Side-chain changes in a minibinder against a DUF1330 protein

Our target is a DUF1330 domain-containing protein from Pseudomonadota.

Here is its sequence: MAGYWIVKAGPVRDTEAQKAYGELFRRVADRYGAEVIAGRGRVDTREGPESPRHFIVRFDSFETAQAAYDDPDYQAALPIAARMSDRELSIVEGN

And here is the starting minibinder: SRKEGLKEIEELKKEIVDLEKKQKFYAEEAARTGSAKARNELFFKSEDKDQAEERVRQITEALKAAQ

Structure prediction before any mutation:
């Protein structure tokens, strides 16, 4: 069963942090075989709080999604992500 | 300064041109091969281009405000 990162993010407030975060995330995505299956597209919030940016990242398993988050490169990206925007990230098992 | 801002804009515009070439390359490769890796590269290059374009807008507005 696939594993997913479900990300809701606020507006970008620091574009240098965004670039630095992207470089680290890209390295992690390559290492763990991640696929960005949603992002950059329209967001239409029907219920709950609005968030202008949503991303869905697919991994081969829930455990792989967890390992990617725990990777030292991604852990180093966390304070950079906090400078970039507000965000919520959940790791979700697929069907 | 104005001079530093104009130089940064010039550098960013060169970066944007390079990113557009890479977008075209990876879009064509993804279409030809169906590769998830090519689709990811297209995603990252597109993110990079949006960031560069936003930075150009920010510097341009700052230079206008300083006139």
């Amino acid at each position: 069963m696939a594993g997913y990162w479900i990300v809701k993010a606020g507006p970008v407030r620091d574009t240098e942090a965004q670039k630095a975060y992207g470089e680290l995330f890209r390295r992690v995505a390559d290492r763990y075989g991640a696929e960005v299956i949603a992002g950059r597209g329209r967001v239409d919030t029907r219920e709950g709080p609005e968030s202008p940016r949503h991303f869905i990242v697919r991994f081969d398993s829930f455990e792989t999604a967890q390992a990617a988050y725990d990777d030292p490169d991604y852990q180093a990206a966390l304070p950079i992500a906090a400078r970039m925007s507000d965000r919520e990230l959940s790791i979700v098992e697929g069907n | 300064s104005r001079k530093e801002g104009l130089k940064e804009i010039e550098e960013l515009k060169k970066e944007i041109v390079d990113l557009e070439k890479k977008q075209k390359f990876y879009a064509e490769e993804a279409a030809r091969t169906g590769s998830a890796k090519a689709r990811n590269e297209l995603f990252f290059k597109s993110e990079d281009k949006d960031q560069a374009e936003e930075r150009v807008r920010q510097i341009t507005e700052a230079l206008k405000a300083a006139q």

Every structure and every effect on binding that follows is a model's prediction, not a measurement.

We begin with E47R/D50T. On the binder's second helix, Glu47 and Asp50 both form salt bridges with the target's Arg40. If this pair is tested, it is expected to come out behind the starting design, which stays as our reference, the best design so far. The model cannot place the variant reliably, plausibly because Arg40 loses both acidic partners and faces another arginine.

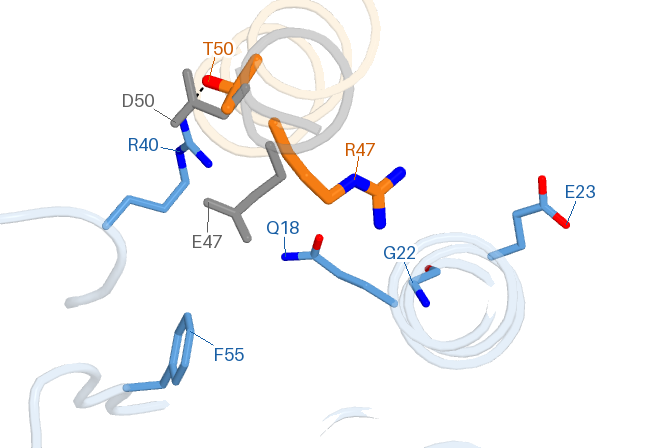
E47R/D50T, with old side chains in gray, new ones in orange, and target residues, including Gln18, Arg40 and Phe55, in blue. These views use one predicted model apiece and draw its polar contacts as dashes; the discussion ignores those that don't recur across predictions.

Next, E41D shortens the binder's Glu41, which pairs with the target's Arg26. Per the model, binding moves neither up nor down to speak of, and the reference stays. Aspartate makes the same salt bridge, so either length seems to serve.

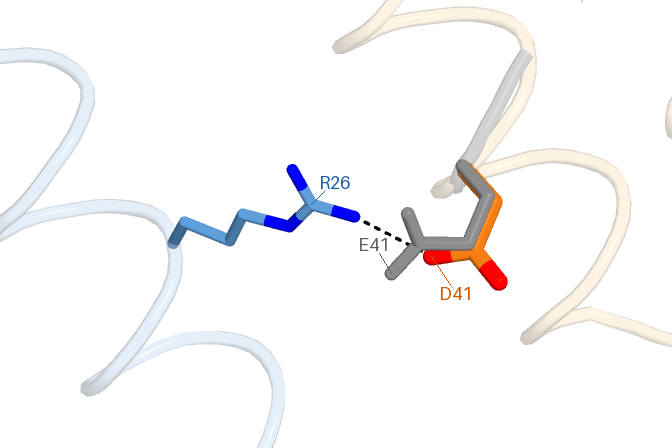
E41D beside the target's Arg26.

Now take F44K, where the binder's Phe44 rests against the target's Phe25 and Arg26. The predicted hold is far looser, and no dependable arrangement emerges. Lysine probably gives up aromatic packing while bringing a positive charge toward Arg26.

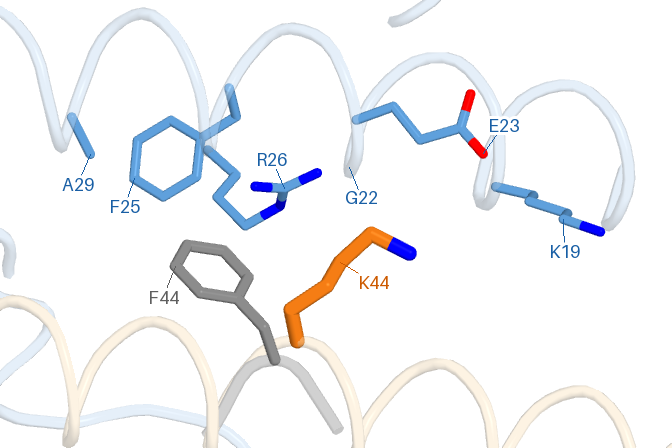
F44K with the target's Phe25, Arg26 and their neighbors.

R39L/N40V replaces two polar binder residues: Arg39 pairs with the target's Glu35, and Asn40 hydrogen-bonds to the target's backbone at Ala34 and Val36. The computed outcome is a large loss, with no trustworthy placement. Hydrocarbon side chains can make neither interaction, though we cannot say which matters more.

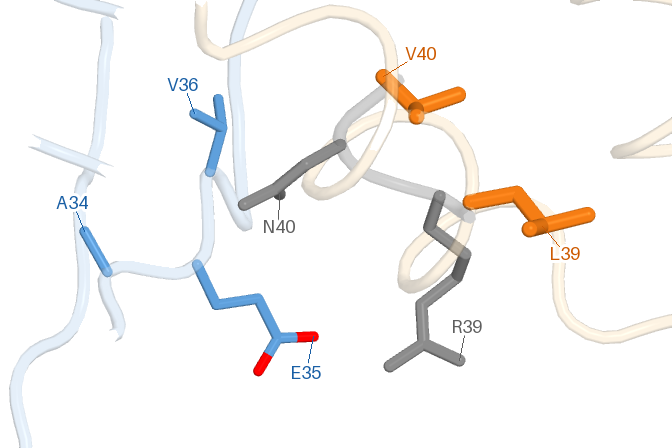
R39L/N40V laid onto the earlier design's pose, with the target's Ala34, Glu35 and Val36.

We now evaluate F44Y, adding a hydroxyl to the ring that meets the target's Phe25 and Arg26. This binder is predicted to bind more strongly, and it becomes the reference. Tyr44 touches the same residues, so the contacts alone do not explain the gain. Perhaps a ring with a polar tip suits a partly charged patch.

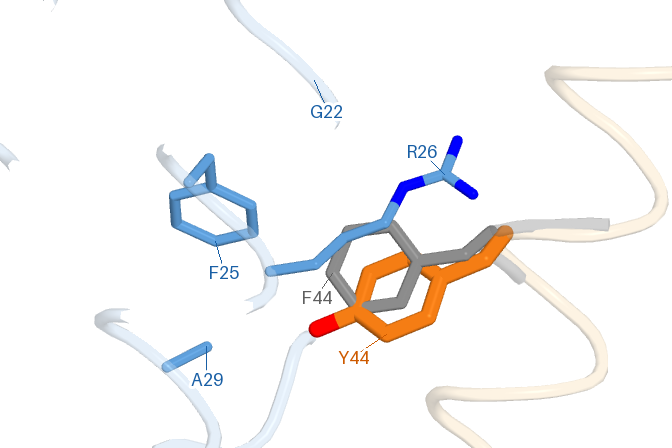
F44Y with the target's Gly22, Phe25, Arg26 and Ala29.

With E47W, a bulky ring replaces the glutamate that lies along the target's Arg40 and pairs with its charge. If tested, it should fall behind the reference, according to the model. Trp47 touches the target's Gln18 and Phe55 instead, and the binder's Ser46 loses a backbone hydrogen bond to Arg40. The new packing apparently cannot repay what is lost at that arginine.

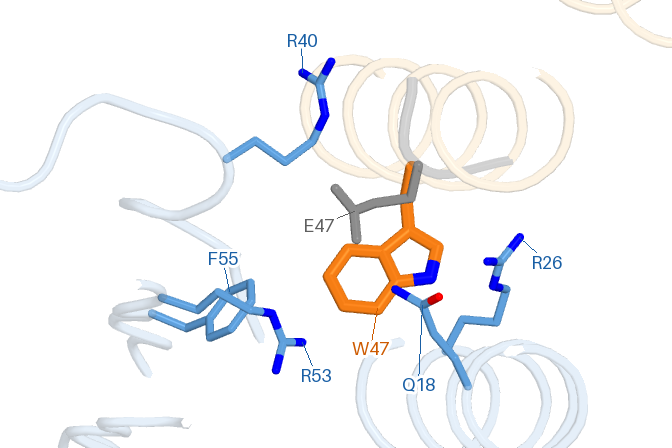
E47W among target residues including Gln18, Arg40 and Phe55.

The next step is N40K/F43L. The binder's Asn40 bonds to the target's backbone, while its Phe43 nestles among the target's Val36, Gly39, Arg40 and Phe55. Per the model, binding moves sharply downward, and the binder's position becomes uncertain. Lysine may be too long to mimic the amide, and leucine too small for the site, but their effects are not separated.

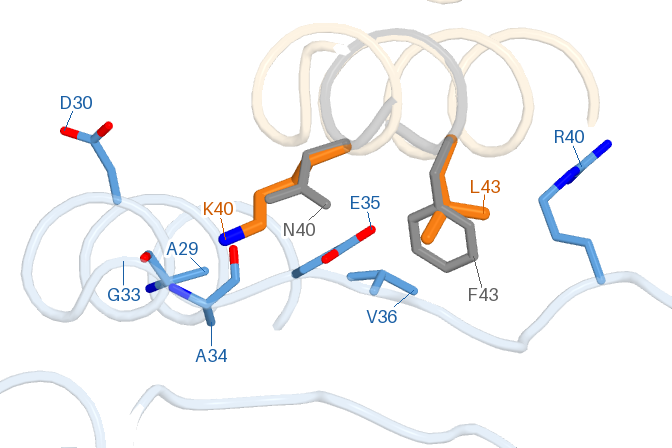
N40K/F43L laid onto the earlier design's pose, near the target's Ala34, Val36 and Arg40.

Consider F43Y/D48E, which alters that same phenylalanine and the binder's Asp48, a salt-bridge partner of the target's Arg26 in this reference. The modelled hold is looser. Tyr43 keeps the ring's neighbors, but Glu48 only grazes Arg26, and the target's Arg40 loses its hydrogen bond with Ser46 and its salt bridge with Glu47. Either larger side chain could be nudging the helix out of position.

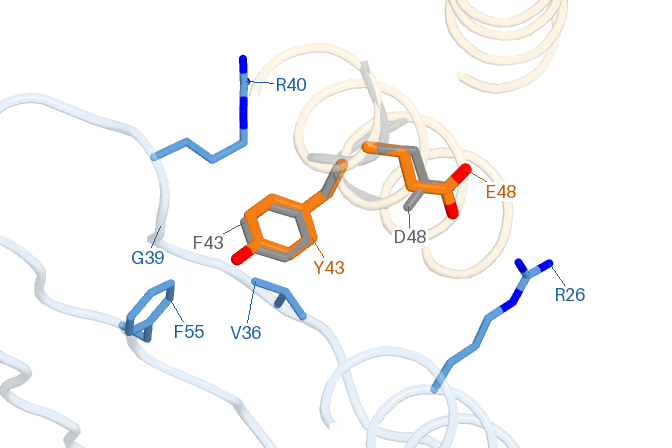
F43Y/D48E with the target's Arg26, Val36, Gly39, Arg40 and Phe55.

A36L/D50T changes the binder's Ala36, which sits against the target's Glu35, and Asp50, which pairs with the target's Arg40. The predicted outcome is a large loss. Leu36 spreads across target residues Gly33, Ala34 and Glu35, while Thr50 offers Arg40 a hydrogen bond in place of the salt bridge. Crowding, the missing charge or both may be responsible; touching more residues need not help.

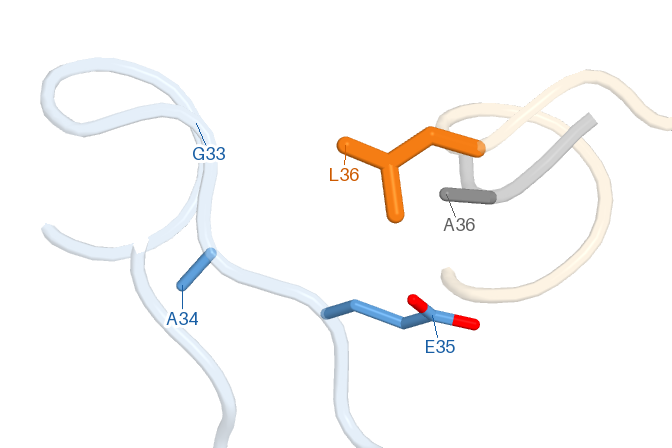
A36L with the target's Gly33, Ala34 and Glu35.

We turn to F43I/D48N, replacing the ring beside the target's Val36 and Phe55 and the acid paired with its Arg26. This binder is expected to bind far more weakly, and the model finds no convincing fit. A branched side chain probably substitutes poorly for a flat ring, and asparagine cannot form a salt bridge. Either could account for the drop.

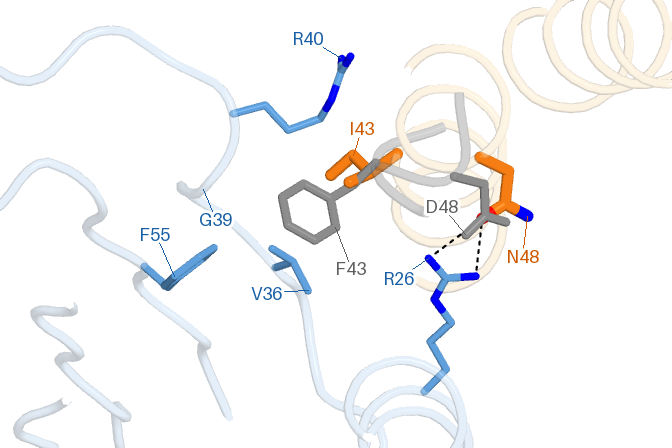
F43I/D48N with the target's Arg26, Val36, Gly39, Arg40 and Phe55.

E47L/D50S makes both acidic partners of the target's Arg40 neutral. If tested, it is predicted to trail the reference. Leu47 still leans on Arg40 and Ser50 hydrogen-bonds to it, but both salt bridges are gone and the binder's Ser46 loses contact with it. That suggests the arginine needs opposite charge as well as company.

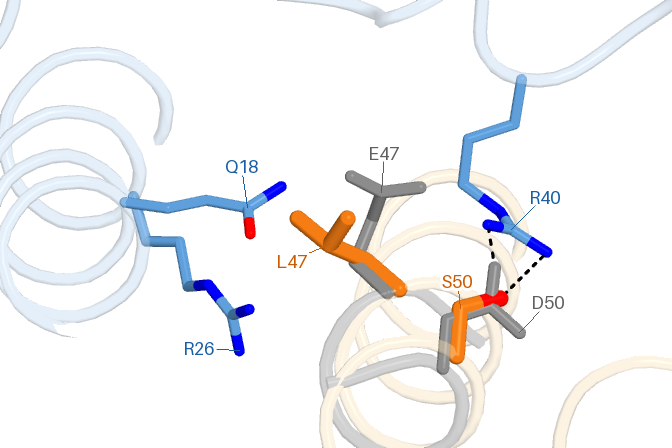
E47L/D50S with the target's Gln18, Arg26 and Arg40.

In Y44F/D48P, the ring against the target's Phe25 and Arg26 loses its hydroxyl, and the aspartate paired with Arg26 becomes proline. Per the model, binding moves downward. Phe44 keeps the same neighbors, while Pro48 makes no lasting contact and may strain the helix. Elsewhere, the binder's Glu41 pairs with Arg26, and the target's Arg40 gains a backbone hydrogen bond with Phe43 but loses Ser46 and the Glu47 salt bridge. Tyrosine has already outranked phenylalanine here, so proline need not bear all the blame.

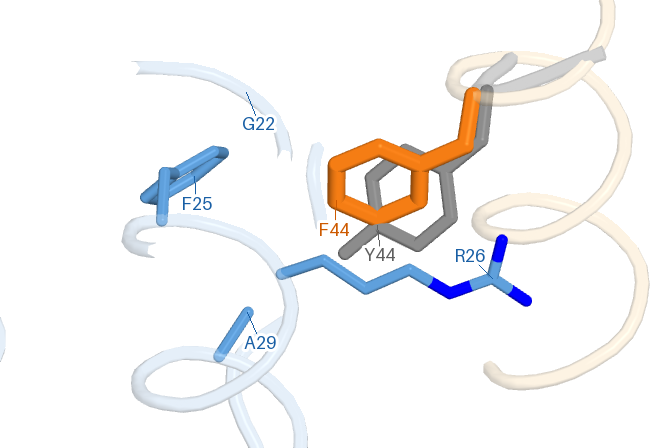
Y44F with the target's Gly22, Phe25, Arg26 and Ala29.

Further along the helix comes Q51I/Q58K. The binder's Gln51 touches the target's Gln18, and its Gln58 just brushes the target's Thr15. The predicted hold is tighter, and both changes enter the reference. Ile51 lies against the target's Gln18 and Lys19, while Lys58 has no persistent partner. The binder's Glu47 also gains a hydrogen bond to Gln18, and its Glu54 settles against Thr15. Isoleucine covering the carbon stretches of polar side chains is a plausible cause, but neither change is tried alone.

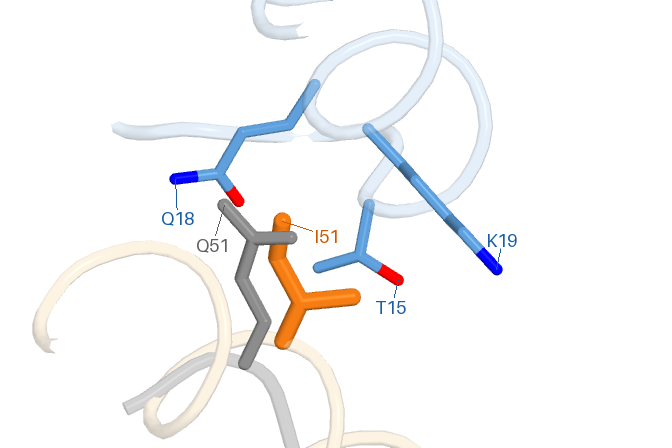
Q51I with the target's Thr15, Gln18 and Lys19.

N40S shortens the binder's asparagine that bonds to the target's backbone at Ala34 and Val36. The computed outcome is a loss. Ser40 only skims the target's Ala34 and Glu35, so being polar seems insufficient: the amide's reach and geometry probably matter.

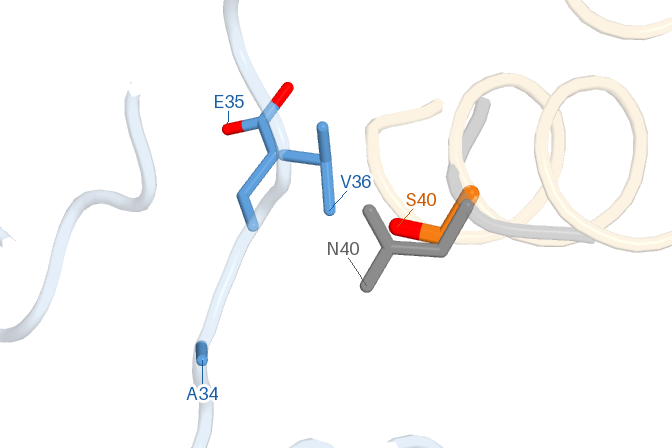
N40S with the target's Ala34, Glu35 and Val36.

Now we evaluate T33G/K64E, on the binder's first and second helices respectively, where neither residue keeps contact with the target. This binder is predicted to bind about as strongly as the reference, which stays. The new residues also remain clear of the target, which likely explains the result.

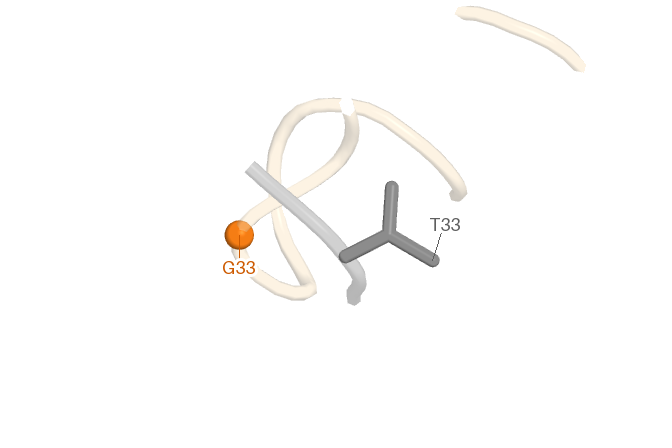
T33G, with the old binder laid onto the new pose and no target residue close enough to draw.

K24V/E54D changes Lys24, off the interface on the binder's first helix, and Glu54, which rests against the target's Thr15. If tested, it is expected to come out ahead, so we carry both forward. Asp54 keeps that contact and adds a hydrogen bond to Thr15, perhaps because the shorter chain positions its carboxylate better. Val24 makes no regular contact, though an indirect contribution remains possible.

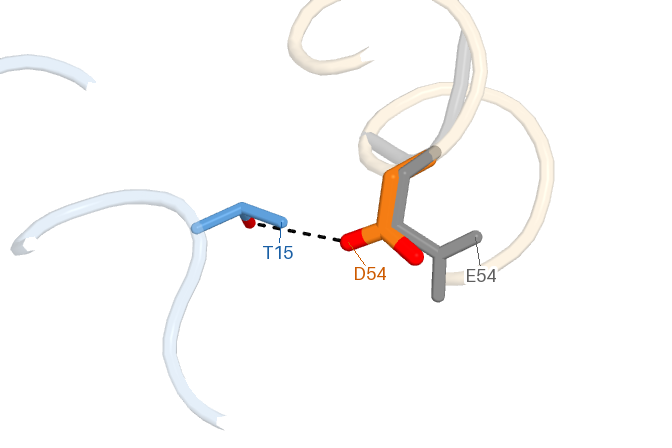
E54D beside the target's Thr15.

A36S adds a hydroxyl to the binder's alanine facing the target's Glu35. Per the model, binding stays about level, and we keep alanine. Ser36 touches the same glutamate, and its hydroxyl appears to add little.

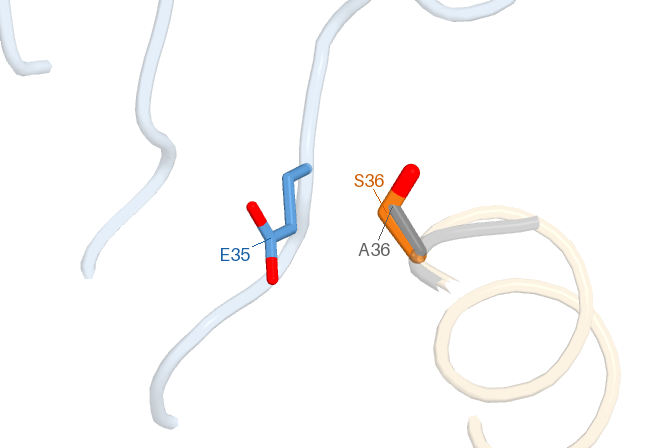
A36S beside the target's Glu35.

The best design overall therefore carries K24V/F44Y/Q51I/E54D/Q58K. Its predicted binding ranks far above that of the start, and the model is confident in its interface.

Here is its sequence: SRKEGLKEIEELKKEIVDLEKKQVFYAEEAARTGSAKARNELFYKSEDKDIAEDRVRKITEALKAAQ

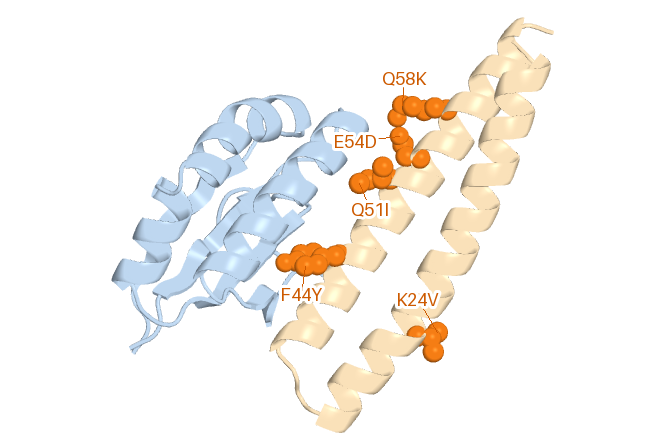
The final complex, with the target in pale blue, the binder in pale orange, and side chains that differ from the start as orange spheres.

So what does this target want? The predictions favor an interface carried by the binder's second helix, with two aromatic residues at its center: phenylalanine at 43, against the target's Val36, Gly39, Arg40 and Phe55, and tyrosine at 44, against its Phe25 and Arg26. Beside them, asparagine at 40 reaches the target's backbone.

Around that center they favor complementary charges, though much of this evidence comes from paired changes: acids at binder positions 47 and 50 for the target's Arg40, aspartate at 48 for its Arg26, and arginine at 39 for its Glu35. They also favor designs with isoleucine at 51, against the target's Gln18 and Lys19, aspartate at 54, bonding to its Thr15, and a small residue at 36. What they counsel against is removing either ring, replacing the binder's Asn40, or taking the acidic partners away from the target's arginines.